Interviewer: How does a small protein grip a surface crowded with positive charges and short of hydrophobic footholds? That is the problem at this site on the archaeal large ribosomal subunit protein uL30.

The target sequence: MSGIIAVLRVRGEIGIKPQIKTTLDLMKLHRKHRLILLKNTPSNKGMIDKVKDYCTFGEVDQETIIKLLSERGRLPGNNRLTEKYVKDKTKLSIKDFSENFILGKSGLKDIEGLKKFFKLHPPIGGFERLGIKKPFTRGGVLGYRGKEMNKLVQKMI

The starting 93-residue minibinder: QEVVNELLNLLSQLSEDQIKEFFEYYIEQLIKAGIEVEKENYKKQLRIQDKLIKVVKGGEPYEKHKDEIEDFMDDDDKDYMYMIKHLKEFMNQ

Folding the sequences together gives this model.
């Protein structure tokens, strides 16, 4: 399992237990169709496990991270992240920043003001047929999907 | 929550005209920070400015406008904290 795990919240607030909602809020997953990028650490895996019934997750590559930053990165005032802004704050292009991020050499905090979550659109072509309350391994949406995460995320940008 | 209450409390100390001046100042600070402010987001900010004035000066409850304000400000505390920071600068000159 490589460097960066994307975690996408797919279920809303109806019927959610308070301790799960608290964990989702700590992860910045306040609404469905929000995505975060986490380093692959035991602590982060523990948090993912607590919310796995509300999220899908998996590893993402540099191409997906570049698209997320370029299309869905947001700054204060809900303004778009730009290549110029990233270069000004980090001295790196979005491409080079994304490579360093996957390698663990940098973090999203290095881009001053960048929101640590991404608001995505519903996926083009929809989610898996059995829906948002069944696990991916059984034809649904929830839980670990490995590298299939890249395909899903790119359909939601 | 705490940051929303802090923002409303600070805005309530300003006149309606001063609140409008603050929002222009806030846009200027975003531009100085290198943030491109799109025309659509500027228009959304003007709507949010009007709703906040209704809350702090017009006696309307925040909850009446909560969904629209929080659609623009996102429910991440960072947006509110950035606005509060610049509001304090504006009030202190």
């Amino acid at each position: 399992m490589s460097g960066i795990i994307a975690v996408l919240r797919v279920r809303g607030e109806i019927g959610i237990k308070p301790q799960i909602k608290t964990t989702l809020d700590l992860m910045k997953l306040h609404r469905k169709h929000r995505l975060i990028l986490l380093k692959n650490t035991p602590s982060n895996k523990g948090m993912i496990d607590k919310v796995k019934d509300y999220c899908t997750f998996g590893e993402v590559d540099q191409e997906t991270i570049i698209k997320l930053l370029s299309e869905r990165g947001r700054l204060p005032g809900n303004n778009r992240l730009t290549e110029k802004y990233v270069k000004d704050k980090t001295k790196l292009s979005i491409k080079d920043f994304s490579e360093n991020f996957i390698l663990g050499k940098s973090g999203l905090k290095d881009i001053e003001g960048l929101k640590k979550f991404f608001k995505l659109h519903p996926p083009i072509g929809g989610f898996e047929r059995l829906g948002i309350k069944k696990p991916f391994t059984r034809g649904g949406v929830l839980g670990y999907r490995g590298k299939e995460m890249n395909k899903l995320v790119q359909k939601m940008i | 929550q705490e940051v929303v209450n802090e923002l409303l409390n600070l805005l309530s100390q300003l006149s309606e005209d001063q609140i409008k001046e603050f929002f222009e100042y806030y846009i200027e600070q975003l531009i100085k920070a290198g943030i491109e402010v799109e025309k659509e987001n500027y228009k959304k900010q003007l709507r949010i400015q009007d709703k906040l004035i209704k809350v702090v000066k017009g006696g309307e409850p925040y909850e009446k406008h909560k969904d629209e304000i929080e659609d623009f400000m996102d429910d991440d505390d960072k947006d509110y904290m950035y606005m509060i920071k610049h509001l304090k600068e504006f009030m202190n000159q």

Designer: Every structure and outcome here is computed, and none is measured. Initially, the binder's loop of Asp74, Asp75 and Asp76 forms salt bridges with target lysines and arginine. Binder Ile35, Glu38 and Asn41 meet a second patch around target Asn79.

Interviewer: Is Gln13→Met + Lys54→Asp + Asp79→Gln predicted to bind more strongly than that baseline?

Designer: No, far more weakly, with no reliable pose. Binder Gln13 and Lys54 have no steady target contact, while Asp79 pairs with target Lys115. That salt bridge is removed, but the blame cannot be apportioned.

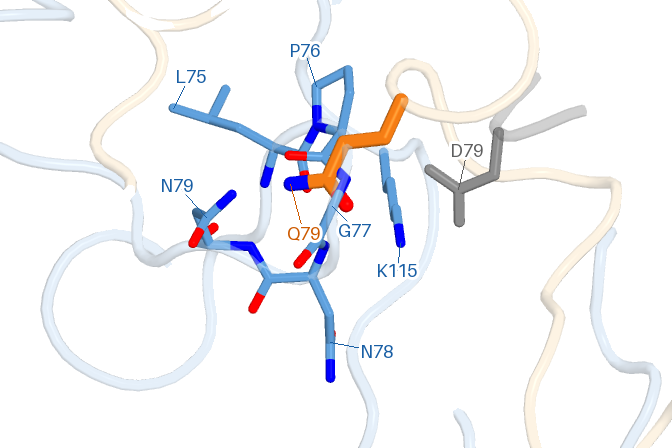
Asp79→Gln overlaid on the earlier pose, with the old side chain gray, the new orange, and target residues including Pro76 and Lys115 blue. These views use one predicted model apiece and draw its polar contacts as dashes; the discussion ignores those that don't recur across predictions.

Interviewer: How does Gly34→Thr + Glu38→Tyr + Asp74→Gln compare with the baseline?

Designer: Modelled binding is much weaker, and the placement is uncertain. Binder Glu38 normally pairs with target Arg80, and binder Asp74 with target Arg34, Lys115 and Lys119. Removing both charges plausibly loosens both patches.

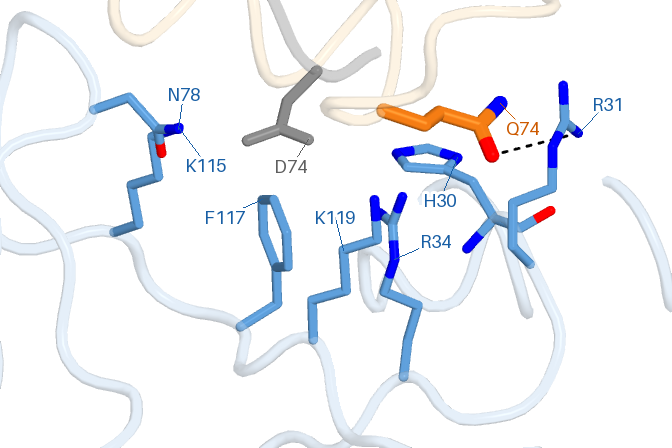
Asp74→Gln with target Arg34, Lys115, Phe117 and Lys119.

Interviewer: Does Glu36→Ile + Glu70→Pro + Phe72→Tyr enhance predicted affinity?

Designer: No, it is greatly diminished, and no dependable pose emerges. In the baseline, binder Glu36 touches target Thr82, and binder Phe72 rests against target Gly77. Proline may also disrupt the helix preceding the acidic loop.

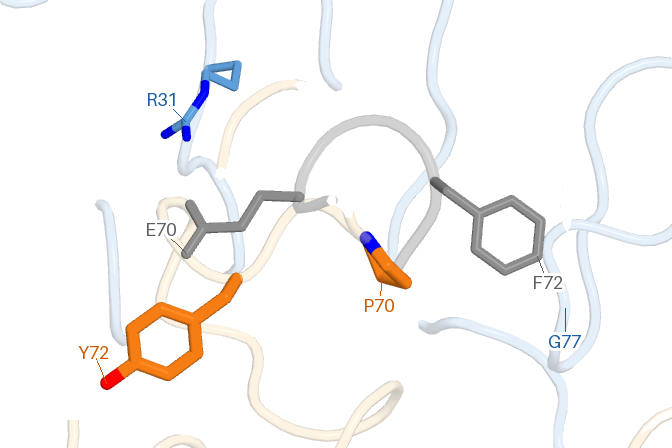
Phe72→Tyr + Glu70→Pro overlaid on the earlier pose, with target Arg31 and Gly77.

Interviewer: Is Ile35→Lys + Asn41→Arg + Asp75→Tyr good or bad news?

Designer: Bad: predicted binding suffers, and the pose is unresolved. Binder Ile35 ordinarily nestles against target Leu75, Asn79 and Tyr85, while binder Asn41 hydrogen-bonds to target Asn78 and Asn79. Adding positive charges while removing an acid probably suits this basic surface poorly.

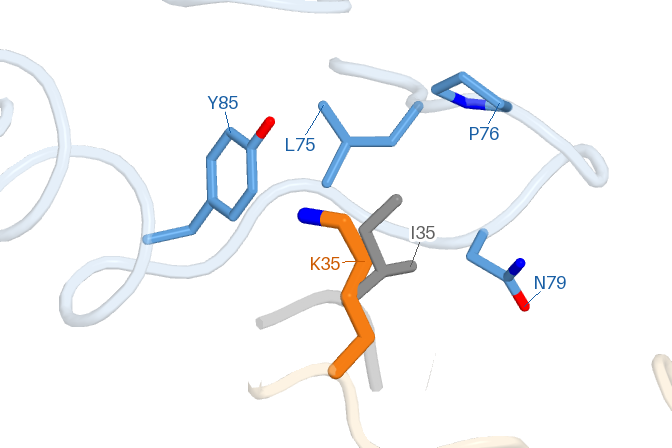
Ile35→Lys overlaid on the earlier pose, with target Leu75, Asn79 and Tyr85.

Interviewer: How does predicted affinity change with Ile35→Val + Asp79→Gln?

Designer: It holds about steady. The smaller valine keeps target Leu75 and Asn79 but loses Tyr85, and the glutamine touches target Lys115 without a salt bridge. New contacts, including binder Asp71 pairing with target Arg31, may compensate. The starting design remains the baseline.

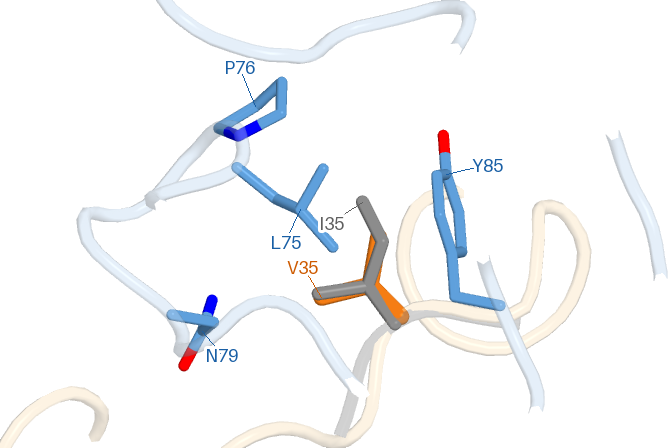
Ile35→Val with target Leu75, Pro76, Asn79 and Tyr85.

Interviewer: Is Ile31→Lys + Asp74→Asn + Asp79→Asn expected to bind more strongly?

Designer: No, more weakly, without a trustworthy pose. Asparagine resembles aspartate in shape but cannot reproduce either acid's salt bridges, which suggests that charge matters. Binder Ile31 has no steady target contact to lose.

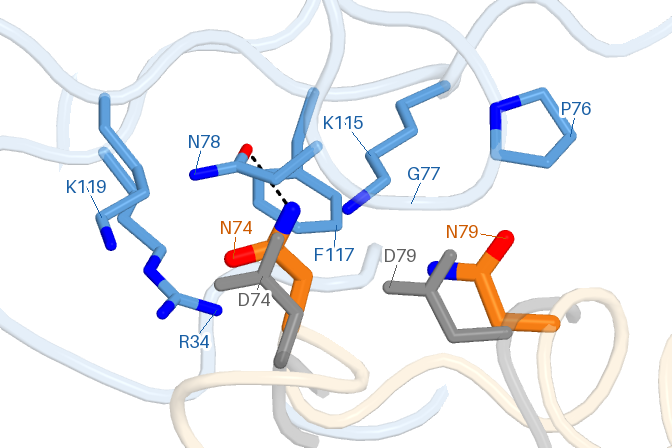
Asp74→Asn + Asp79→Asn with target Arg34, Lys115 and Lys119.

Interviewer: How does Tyr26→Glu + Leu30→Lys + Val37→Gly bind relative to the baseline?

Designer: Far more weakly in the prediction, with no clear placement. The original residues only graze the target, between Pro76 and Asn79, so contacts explain little. Replacing them with charges and glycine may destabilize the binder's fold.

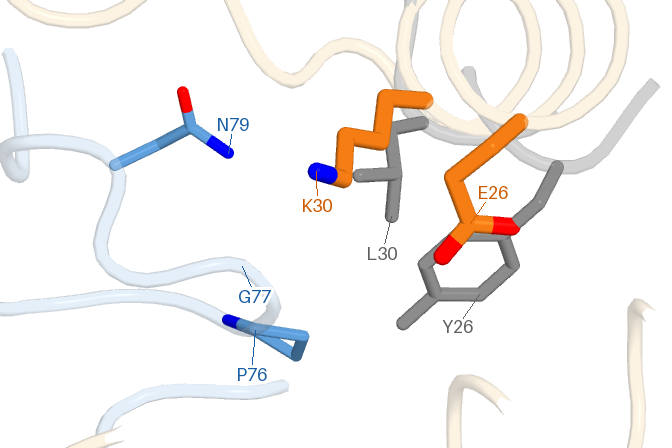
Leu30→Lys + Tyr26→Glu with target Pro76, Gly77 and Asn79.

Interviewer: Does Met73→Phe + Asp79→Gln enhance computed affinity?

Designer: Yes, greatly, and this becomes the baseline. Binder position 73 has no steady target contact before or after, and binder Gln79 lies against target Lys115 in place of the salt bridge. The backbones of binder Ala33 and Glu38 gain hydrogen bonds to target Lys89 and Asn79, respectively. Those also appear in the neutral Ile35→Val + Asp79→Gln round, so they hardly explain the gain. Phenylalanine might improve internal packing, but it is never tested alone.

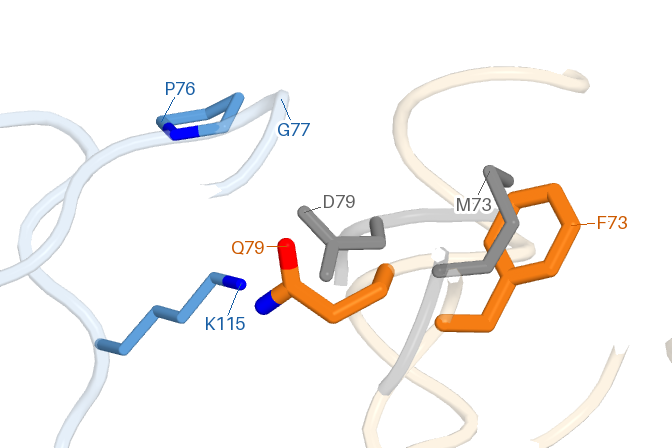
Asp79→Gln + Met73→Phe with target Pro76, Gly77 and Lys115.

Interviewer: Is Ala33→Asp + Asp74→Gln good or bad news?

Designer: Bad: predicted binding suffers severely, leaving no convincing pose. Binder Ala33 bonds through its backbone, so that substitution is hard to interpret. Glutamine at 74 cannot keep the salt bridges to target Lys115 and Lys119, a likely cost.

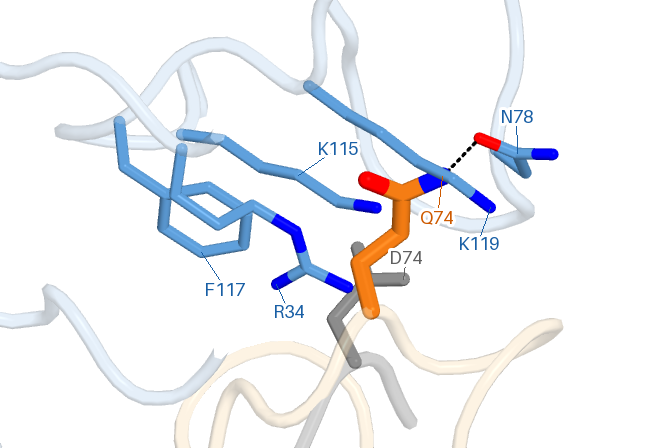
Asp74→Gln with target Arg34, Lys115, Phe117 and Lys119.

Interviewer: What happens to predicted affinity with Ile35→Thr + Asn41→His?

Designer: It falls sharply, and the pose is uncertain. Threonine puts a hydroxyl where isoleucine meets target Leu75, Pro76 and Tyr85. The bulkier histidine may not reproduce the hydrogen bonds to target Asn78 and Asn79.

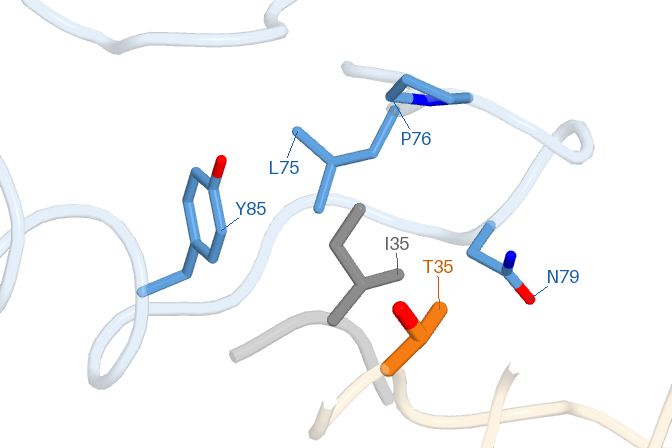
Ile35→Thr with target Leu75, Pro76, Asn79 and Tyr85.

Interviewer: Is Ile35→Val + Lys44→Gln + Val55→Ile predicted to bind more strongly?

Designer: No, more weakly. Binder Gln44 gains a hydrogen bond to target Asn78, and position 55 still makes no steady contact. However, binder Val35 loses target Pro76 and Tyr85, while binder Glu38 loses hydrogen bonds to target Asn79 and Arg80. Together, those losses may outweigh the gain.

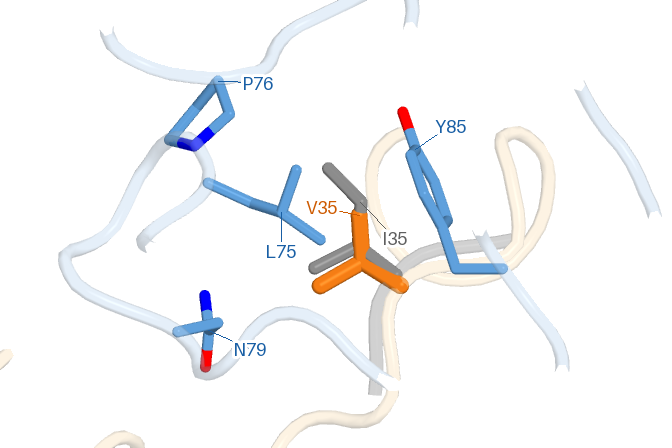
Ile35→Val with target Leu75, Pro76, Asn79 and Tyr85.

Interviewer: How does Asp74→Phe + Asp75→Tyr + Tyr82→Ile compare with the baseline?

Designer: Its modelled binding is weaker. The new phenylalanine settles around target Leu75 and Pro76, and the new tyrosine against target His30 and Phe117, while binder position 82 loses target Pro76. Aromatic packing apparently fails to repay that loss and the missing salt bridges.

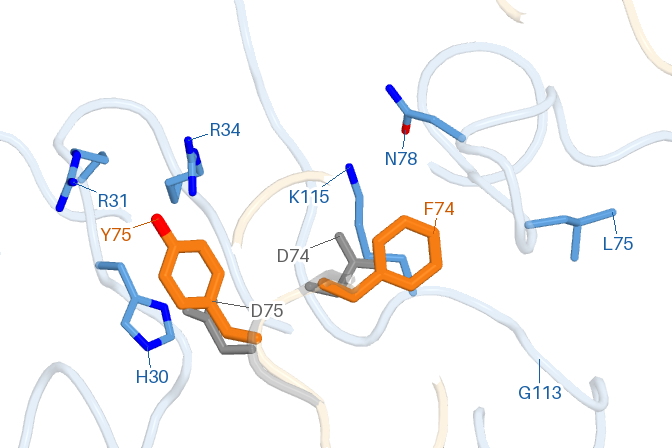
Asp74→Phe + Asp75→Tyr, the old binder overlaid on the new pose, with target His30, Arg34, Leu75 and Lys115.

Interviewer: Does Asn41→Ser + Asp75→Gln enhance predicted affinity?

Designer: No, it is comparable, so the baseline stays. Serine keeps a hydrogen bond to target Asn79 but loses Asn78. Glutamine gives up salt bridges to target Arg31 and Arg34, yet still touches the former and hydrogen-bonds to the latter, which may suffice.

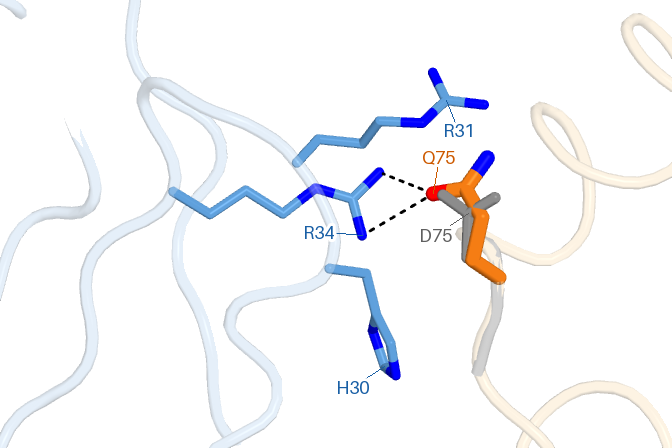
Asp75→Gln with target His30, Arg31 and Arg34.

Interviewer: Is Glu38→Asp + Asp74→Ser good or bad news?

Designer: Bad: expected binding drops steeply, with no reliable placement. The shorter acid may struggle to reach target Arg80, and serine has no charge to offer target Lys115 and Lys119.

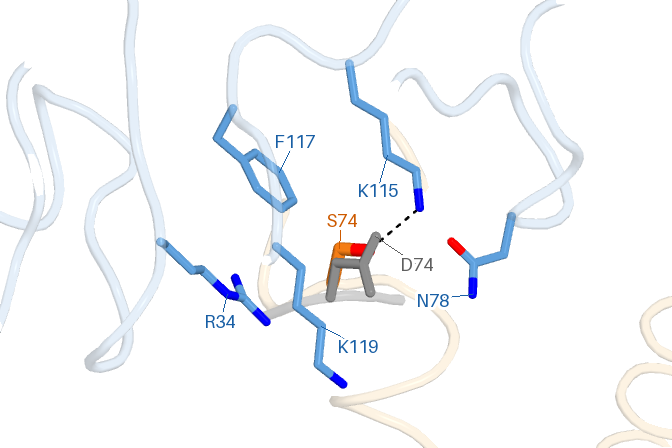
Asp74→Ser with target Arg34, Lys115, Phe117 and Lys119.

Interviewer: How does predicted affinity change with Ile31→Lys + Ile35→Val + Lys78→Glu?

Designer: It rises, and all three substitutions carry forward. Binder Lys78 only brushes target Lys28, whereas glutamate forms salt bridges with target Lys28 and Lys116. That charge reversal is a plausible contributor, though it is not isolated. Binder position 31 still has no steady contact, and the valine retains target Leu75 and Asn79.

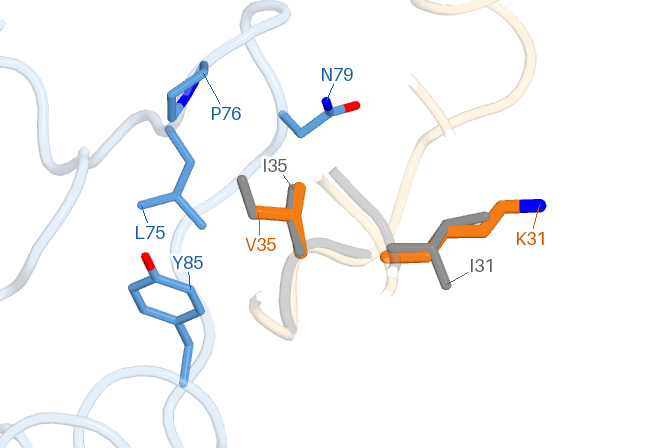
Ile35→Val + Ile31→Lys with target Leu75, Pro76, Asn79 and Tyr85.

Interviewer: Which design is best overall?

Designer: The one carrying Ile31→Lys + Ile35→Val + Met73→Phe + Lys78→Glu + Asp79→Gln. It is predicted to bind far better than the start, with a confidently modelled interface.

Its sequence: QEVVNELLNLLSQLSEDQIKEFFEYYIEQLKKAGVEVEKENYKKQLRIQDKLIKVVKGGEPYEKHKDEIEDFFDDDDEQYMYMIKHLKEFMNQ

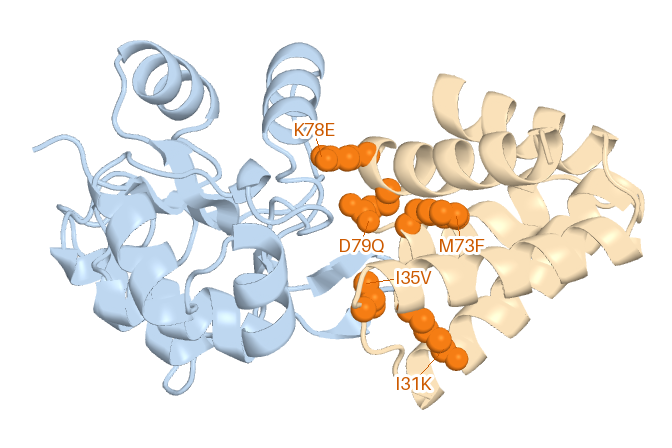
The final complex, with the target pale blue, the binder pale orange and the substituted side chains as orange spheres.

Interviewer: So what does this target want from a binder?

Designer: The predictions favor acids facing its lysines and arginines: binder Glu38, Asp71, Asp74, Asp75, Asp76 and Glu78. The case is strongest for Asp74, since every variant replacing it fares worse, though always alongside other substitutions. Glutamine can serve at binder positions 75 and 79.

At the other patch, they favor hydrophobic isoleucine or valine at binder position 35 and a compact hydrogen-bonding residue, asparagine or serine, at 41, with binder Leu30 and Tyr82 against target Pro76. Binder Phe73 is worth keeping with Gln79. The combined substitutions argue against polar residues at 35, bulky ones at 41, aromatics in the acidic loop, and proline in the helix before it.